The binder covers a surface of TsaE, a tRNA threonylcarbamoyladenosine biosynthesis protein from a Bdellovibrionales bacterium, where helices and loops present aromatic rings, leucines and prolines alongside charged side chains.

Target sequence: MSGPKIIENLDQYREWVQQVLVPSLSDREVLLLTGPVGVGKTQLVRYLVEALGAHEACSPSFAIHNCYEVIDRRIDHVDLYRLEDEQDLESTGFWDFFLEPRGLIIIEWAERLDSDYLPPGWTLRQVDLAFIDEGQESQRRSVNLLELRPRSN

Starting minibinder, 71 residues: PSPERRRKFKRAIHVLRAFVKLFKIAREEGDYEEAAATLESLIRILRRAMKASGSPEDIREIMEVLRELAQ

Backbone model:
């Protein structure tokens, strides 16, 4: 992976997801999405689901979890921004996501969890998004894809 | 024990149970490197659960996890 990529518009963002992020996904991957509110974390998830050809697989029955399926894996998207009740996390079955032999787990606001609780059998990567022109209503972002921890051998 | 301590204990127990399942799957599949890494993580999380325990019921819950691990 080269350094941060400058994203000028939504078409470039979609293209980055399709040509960079998706081809580099491992069979068991956790993606941590970081960046300020409004930077595009949820839009990244929409483009990722689109690029994988996934479809919504369960009714959103809890405020913090969406799930999707593609032929060979389940995709679980969890947004921890509004996690105020431990019951909500446990009710989603969050810890059971890691039991799947293949999967993609996408976590927004992952700093709400202790990283030691993320099982070692999953590759851990971060997509860090930032506004380039702070204090302006710029459409430009930087996106940086970082490997934090390879899956255990 | 404080409400914060109770929450820490309950979270640690749920994570421990998940890691026991992961360990058993790795062991049954012969993936002994993953099994060893999972067990190392279990030990760290067990330490946290023990620190957060505050009652005989908490100790019994830890014992149940350890019995399941040993199966």
């Amino acid at each position: 992976m080269s350094g941060p990529k400058i994203i000028e518009n939504l078409d470039q963002y979609r293209e980055w997801v399709q040509q960079v992020l998706v081809p580099s996904l491992s069979d068991r991957e956790v993606l941590l999405l970081t960046g300020p509110v409004g930077v595009g974390k949820t839009q990244l998830v929409r483009y990722l689901v689109e690029a994988l050809g996934a479809h919504e697989a369960c009714s959103p029955s809890f405020a913090i979890h969406n799930c999707y399926e593609v032929i060979d894996r389940r995709i679980d998207h969890v947004d921890l921004y509004r996690l105020e009740d431990e019951q909500d996390l446990e009710s989603t079955g969050f810890w059971d996501f890691f039991l799947e032999p293949r999967g993609l787990i996408i976590i927004e606001w992952a700093e709400r969890l202790d990283s030691d609780y993320l099982p070692p059998g999953w590759t851990l990567r971060q997509v860090d998004l930032a506004f380039i022109d702070e204090g302006q209503e710029s459409q430009r972002r930087s996106v940086n894809l970082l490997e934090l921890r390879p899956r255990s051998n | 024990p404080s409400p914060e301590r109770r929450r820490k204990f309950k979270r640690a127990i749920h994570v421990l149970r998940a890691f026991v399942k992961l360990f058993k799957i790795a062991r049954e599949e012969g993936d002994y490197e993953e099994a060893a890494a999972t067990l190392e993580s279990l030990i760290r999380i067990l330490r946290r659960a023990m620190k957060a325990s505050g009652s005989p019921e908490d100790i019994r819950e830890i014992m149940e996890v350890l019995r399941e691990l040993a199966q």

In the starting design, the binder's first helix lies against target E86, E90, W95, F98, L99, Y117 and P119. Its second helix meets target R28, D114, D116, Y117, P120 and N153. All structures here are modeled, so read every effect on binding as a prediction, not a measurement. Each mutant adds one substitution to the current lead, initially the starting design, and is compared with it.

## Mutant 1: F19I

Could you say whether F19I is a favourable change for binding?

Result: No, it is predicted to be unfavourable. Binder F19, in the first helix, rests against target Y117 and P119. With isoleucine, the binder cannot be placed reliably, so the new contacts are unknown. A shorter, branched side chain may be a poor substitute for a flat ring here.

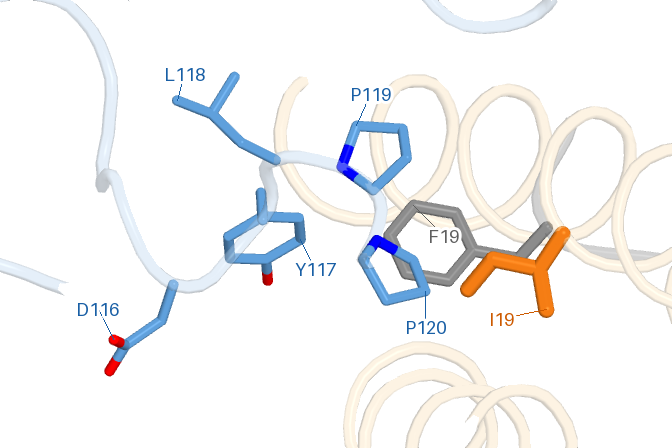
F19I near target Y117, P119 and P120, with the old side chain gray, the new one orange and target residues blue. Dashes in these pictures mark polar contacts in a single prediction; the text counts only contacts that most of the models share.

## Mutant 2: R48K

Is it true that R48K would leave binding unaffected?

Result: No, predicted binding rises sharply. Like arginine, lysine at this second-helix position forms salt bridges with target D114 and D116 and lies against Y117. Elsewhere, binder R44 gains a salt bridge with D116 and E34 touches target G121, while binder R11 loses its bridge to E86. The slimmer lysine may leave room for R44, though the contacts hardly explain so large a gain. R48K becomes the current lead.

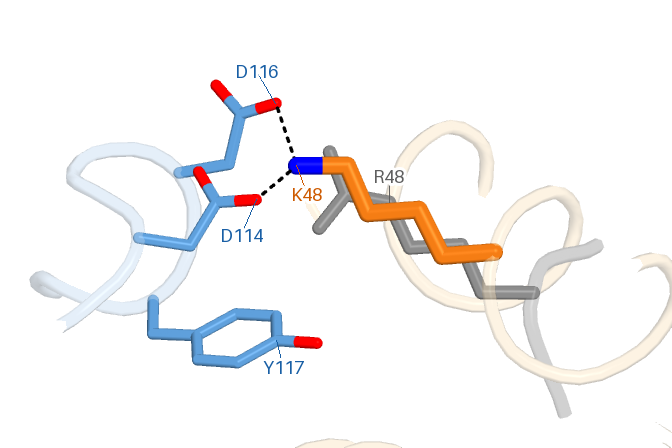
R48K with target D114, D116 and Y117.

## Mutant 3: H14R

Would you expect H14R to help this binder engage the target?

Result: No, it is expected to hinder engagement. Binder H14, in the first helix, hydrogen-bonds to target E90. Arginine still touches E90 but trades that bond for a salt bridge with E86, which may be worth less on an exposed surface.

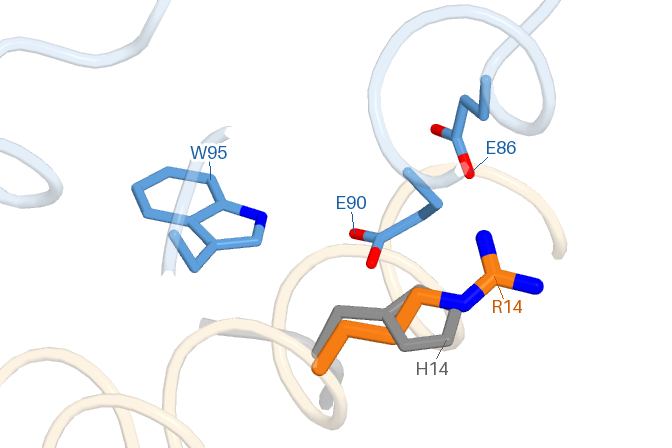
H14R with target E86, E90 and W95.

## Mutant 4: A37L

In which direction does A37L move binding?

Result: Downward, as modeled. Binder A37, in the second helix, sits against target P120. Leucine keeps that contact and reaches S152, while binder R11 regains its bridge to E86. These additions do not explain the decline, although the larger side chain may crowd the site.

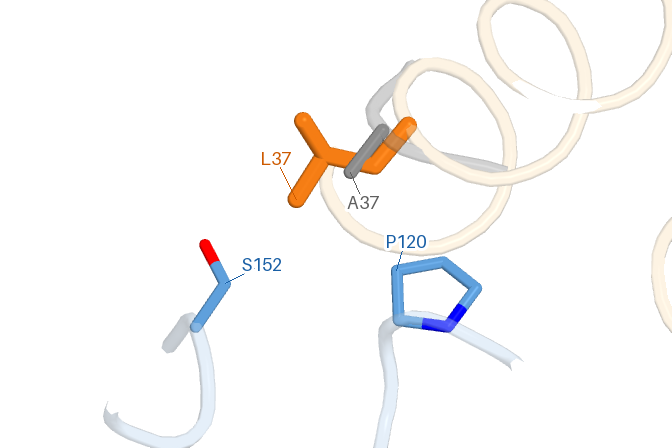
A37L with target P120 and S152.

## Mutant 5: K48E

Would dropping K48E from the panel mean missing a better binder?

Result: No, predicted binding declines steeply. Binder K48 pairs with target D114 and D116, whereas the glutamate mutant has no dependable modeled position on the target. Repulsion between the new negative charge and those aspartates is the likely cause.

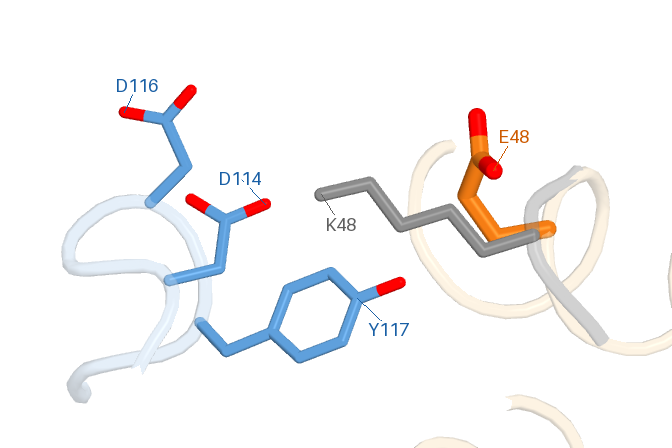
K48E with target D114, D116 and Y117.

## Mutant 6: A18L

Does A18L help or hurt?

Result: It helps, by prediction. Binder A18, in the first helix, touches only target W95. Leucine extends to F98 and L99 as well, plausibly filling hydrophobic space that alanine leaves empty. Binder R11 gains contact with W95 and F19 with P120, while L22 loses F98 and E34 loses G121. The current lead is now R48K/A18L.

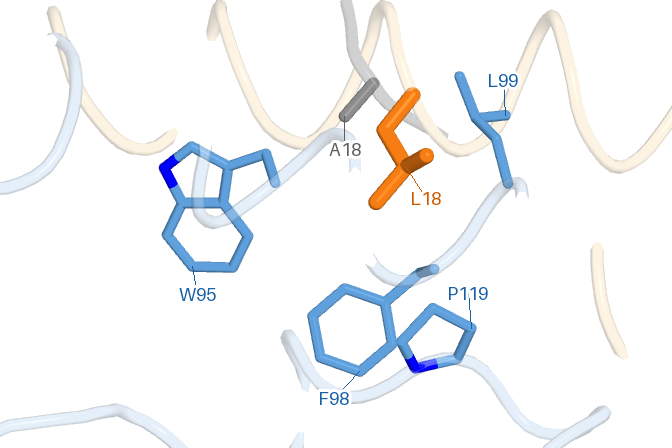
A18L with target W95, F98, L99 and P119.

## Mutant 7: I45M

Is I45M a favourable change for binding?

Result: No, it is predicted to be strongly unfavourable. Either side chain at this second-helix position touches target Y117. With methionine, however, binder F19 and K48 lose their contacts with Y117, and F19 also leaves P120. The more rigid isoleucine may organize the packing around this tyrosine.

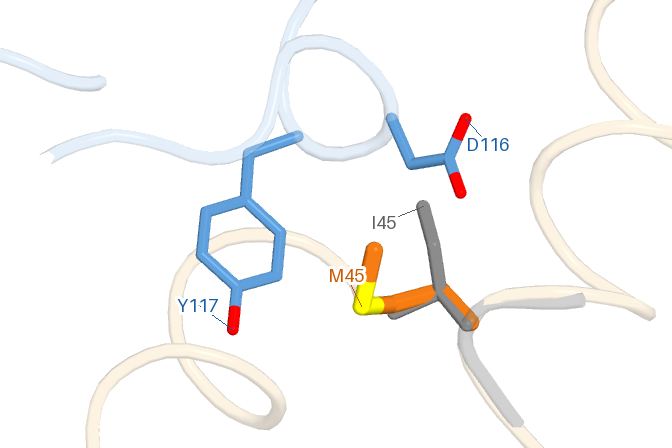
I45M with target D116 and Y117.

## Mutant 8: E34S

Would E34S leave binding unaffected?

Result: No, computed binding drops. Binder E34, in the second helix, forms a salt bridge with target R28. Serine, short and uncharged, only grazes N153, so the lost charge pair probably accounts for the drop.

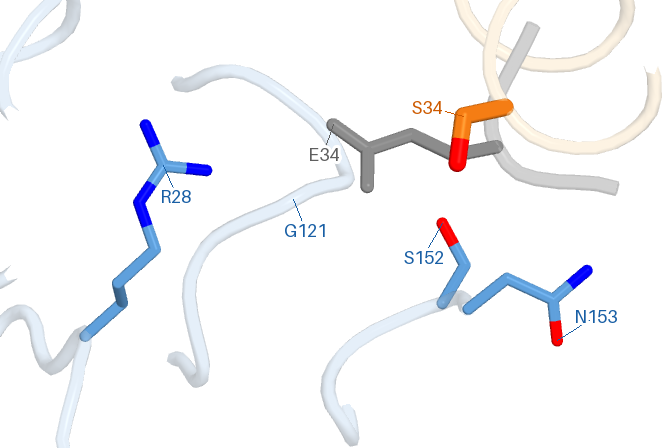
E34S with target R28, S152 and N153.

## Mutant 9: F19V

Would you expect F19V to help the binder engage?

Result: No, it should hinder engagement severely in the prediction. Binder F19 spans target Y117, P119 and P120, while valine holds no consistent contact. Binder L18 and S41 pick up P119 and P120 respectively, but the salt bridges from binder E34 and R44 disappear. Together with F19I, this suggests that the site needs the ring's reach and breadth.

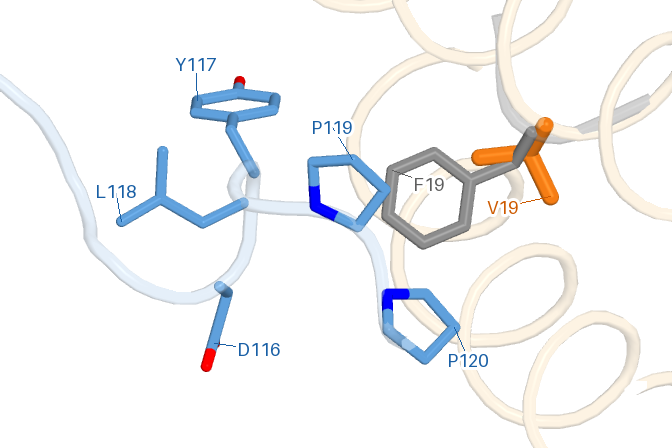
F19V with target Y117, P119 and P120.

## Mutant 10: R11M

Which way does binding move with R11M?

Result: Predicted binding stays about level. Binder R11, in the first helix, lies against target W95 and Y117, forms a salt bridge with E86 and hydrogen-bonds to the backbone of R112. Methionine gives up the polar interactions, keeps the aromatic contacts and adds L113. Nonpolar packing may offset what is lost. The current lead keeps arginine.

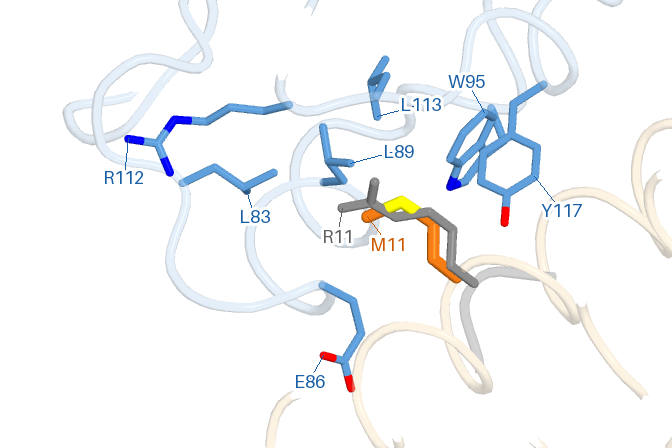
R11M with target E86, W95, R112, L113 and Y117.

## Mutant 11: R44M

Would setting R44M aside mean overlooking a better binder?

Result: No, modeled binding declines. Binder R44, in the second helix, forms a salt bridge with target D116. Methionine touches the aspartate but cannot complement its charge, and a new hydrogen bond from binder D31 to target N153 apparently fails to compensate.

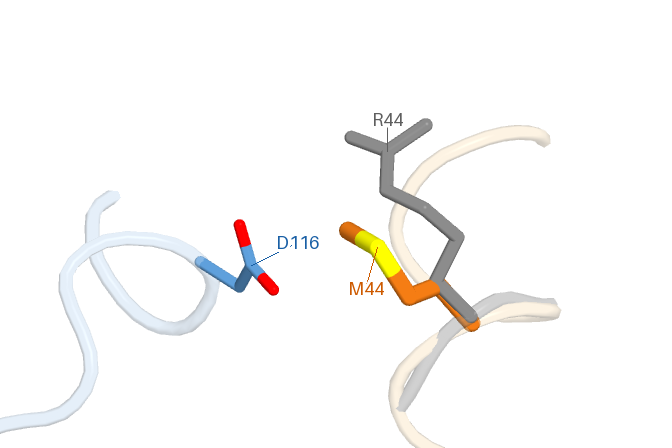
R44M with target D116.

## Mutant 12: L22V

Does L22V help or hurt?

Result: It is predicted to hurt. Binder L22, in the first helix, bridges target L99 and P119, but valine reaches only P119. Binder L18 gains contact with P119, and K48 loses its packing against D116. Valine is probably too short to fill this hydrophobic space.

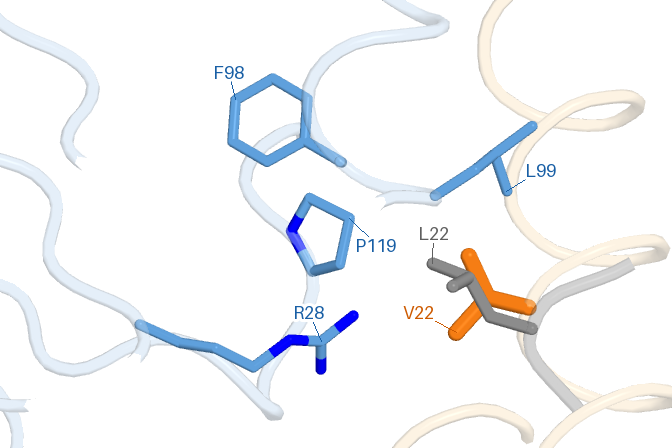
L22V with target F98, L99 and P119.

## Mutant 13: L22E

Could you say whether L22E is favourable for binding?

Result: No, the prediction is strongly unfavourable. Glutamate exchanges leucine's contacts with target L99 and P119 for a salt bridge with R28. Binder L18, S41 and I45 gain contacts with P119, P120 and D116 respectively. Valine preserves some nonpolar packing at position 22 and glutamate none, which may explain the larger penalty.

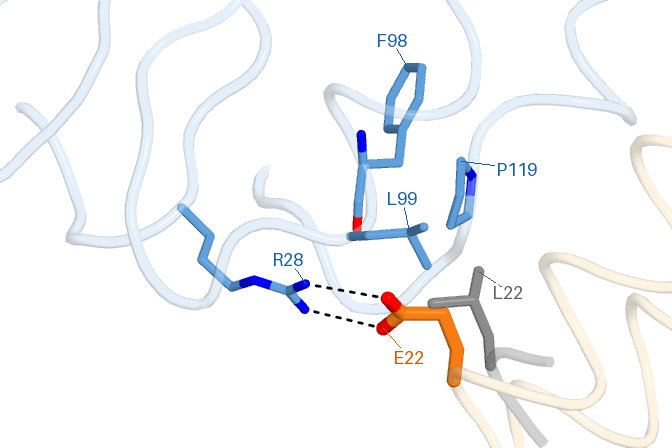
L22E with target R28, L99 and P119.

## Mutant 14: V15W

Is it true that V15W makes no difference to binding?

Result: No, predicted binding falls. Binder V15, in the first helix, touches target W95 and Y117. Tryptophan adds F94 and F98, but binder R11 loses W95 and Y117, and R44 loses its bridge to D116. The bulky ring seems to gain contacts at its neighbours' expense.

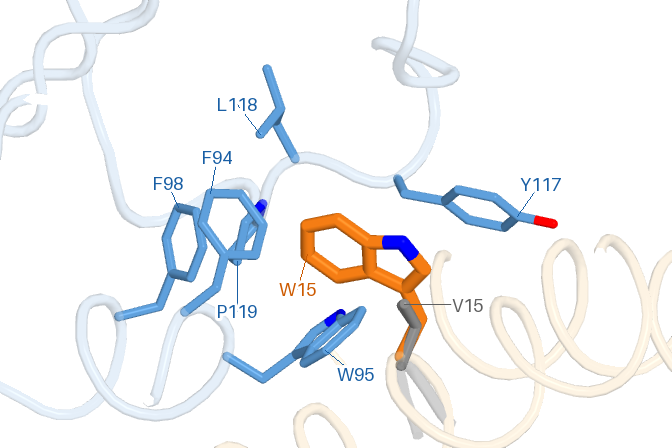
V15W with target F94, W95, F98 and Y117.

## Mutant 15: E33Q

Would you expect E33Q to help engagement?

Result: Yes, it is expected to help. Binder E33, in the second helix, rests against target N153. Glutamine instead hydrogen-bonds to the backbone of S152. Its neutral amide can donate a hydrogen bond, and may also avoid repulsion from the end of the target chain. The current lead becomes R48K/A18L/E33Q.

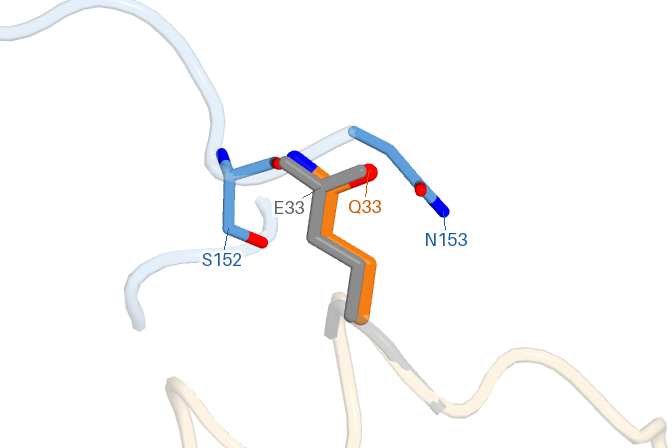
E33Q with target S152 and N153.

## Mutant 16: A37E

In which direction does A37E shift binding?

Result: Downward, with predicted binding deteriorating. Glutamate keeps alanine's contact with target P120 and adds a hydrogen bond to S152, so the contacts do not explain the loss. Since leucine also fares worse here, size may matter more than polarity.

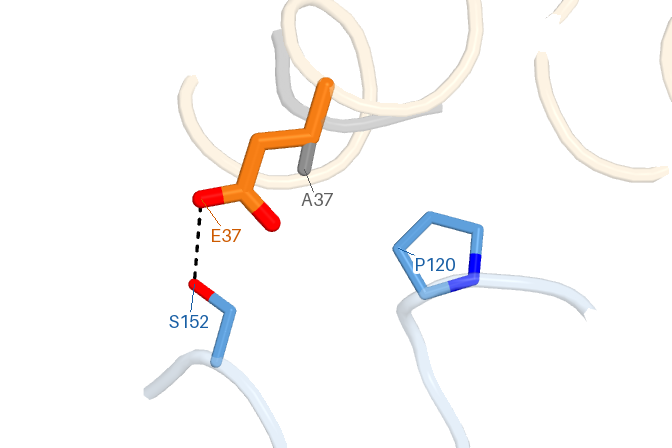
A37E with target P120 and S152.

## Mutant 17: K10H

Would leaving out K10H mean missing a better binder?

Result: No, computed binding declines. Binder K10, in the first helix, has no lasting target contact. Histidine hydrogen-bonds to target E90, while binder R11 loses the salt bridge it makes with E90 in the current lead and bonds to the backbone of target R112. Competition for E90, or the loss of positive charge near it, may be responsible.

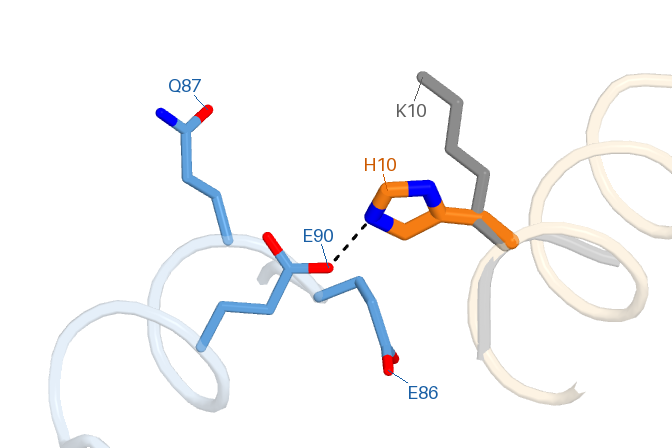
K10H with target E86, Q87 and E90.

## What this target wants from a binder

The best design is R48K/A18L/E33Q. Its interface is modeled with confidence, and its predicted binding is far better than that of the starting design.

Final sequence: PSPERRRKFKRAIHVLRLFVKLFKIAREEGDYQEAAATLESLIRILRKAMKASGSPEDIREIMEVLRELAQ

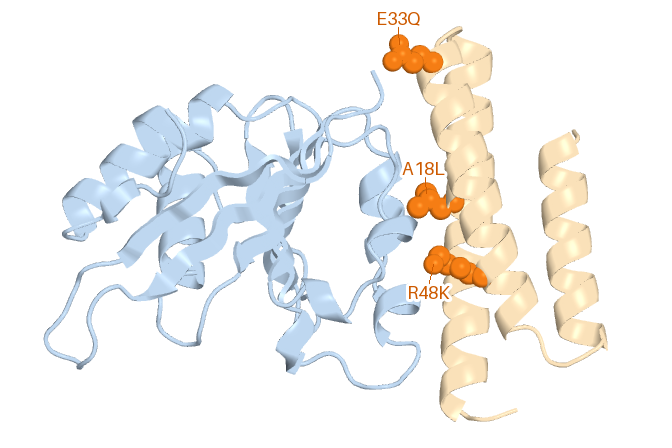
The final complex, with the target pale blue, the binder pale orange and the side chains that differ from the start as orange spheres.

The predictions favor a closely fitted hydrophobic core over target W95, F98, L99, Y117, P119 and P120. On the binder, that means an aromatic ring at 19, leucines at 18 and 22, valine at 15, isoleucine at 45 and a small alanine at 37.

Around this core, they favor positive charge at binder 44 and 48 facing the target's aspartates, with lysine preferred at 48. Binder E34 complements target R28, Q33 suits the S152 backbone, and histidine fares better than arginine at 14, beside target E90. Binder position 11 accepts arginine or methionine, and position 10 does better left as lysine.

The models argue against shortening binder 19 or 22, enlarging 15 or 37, placing methionine at 45, and putting negative charge at 22 or 48. An added contact is no guarantee of better predicted binding, especially when it displaces an existing one.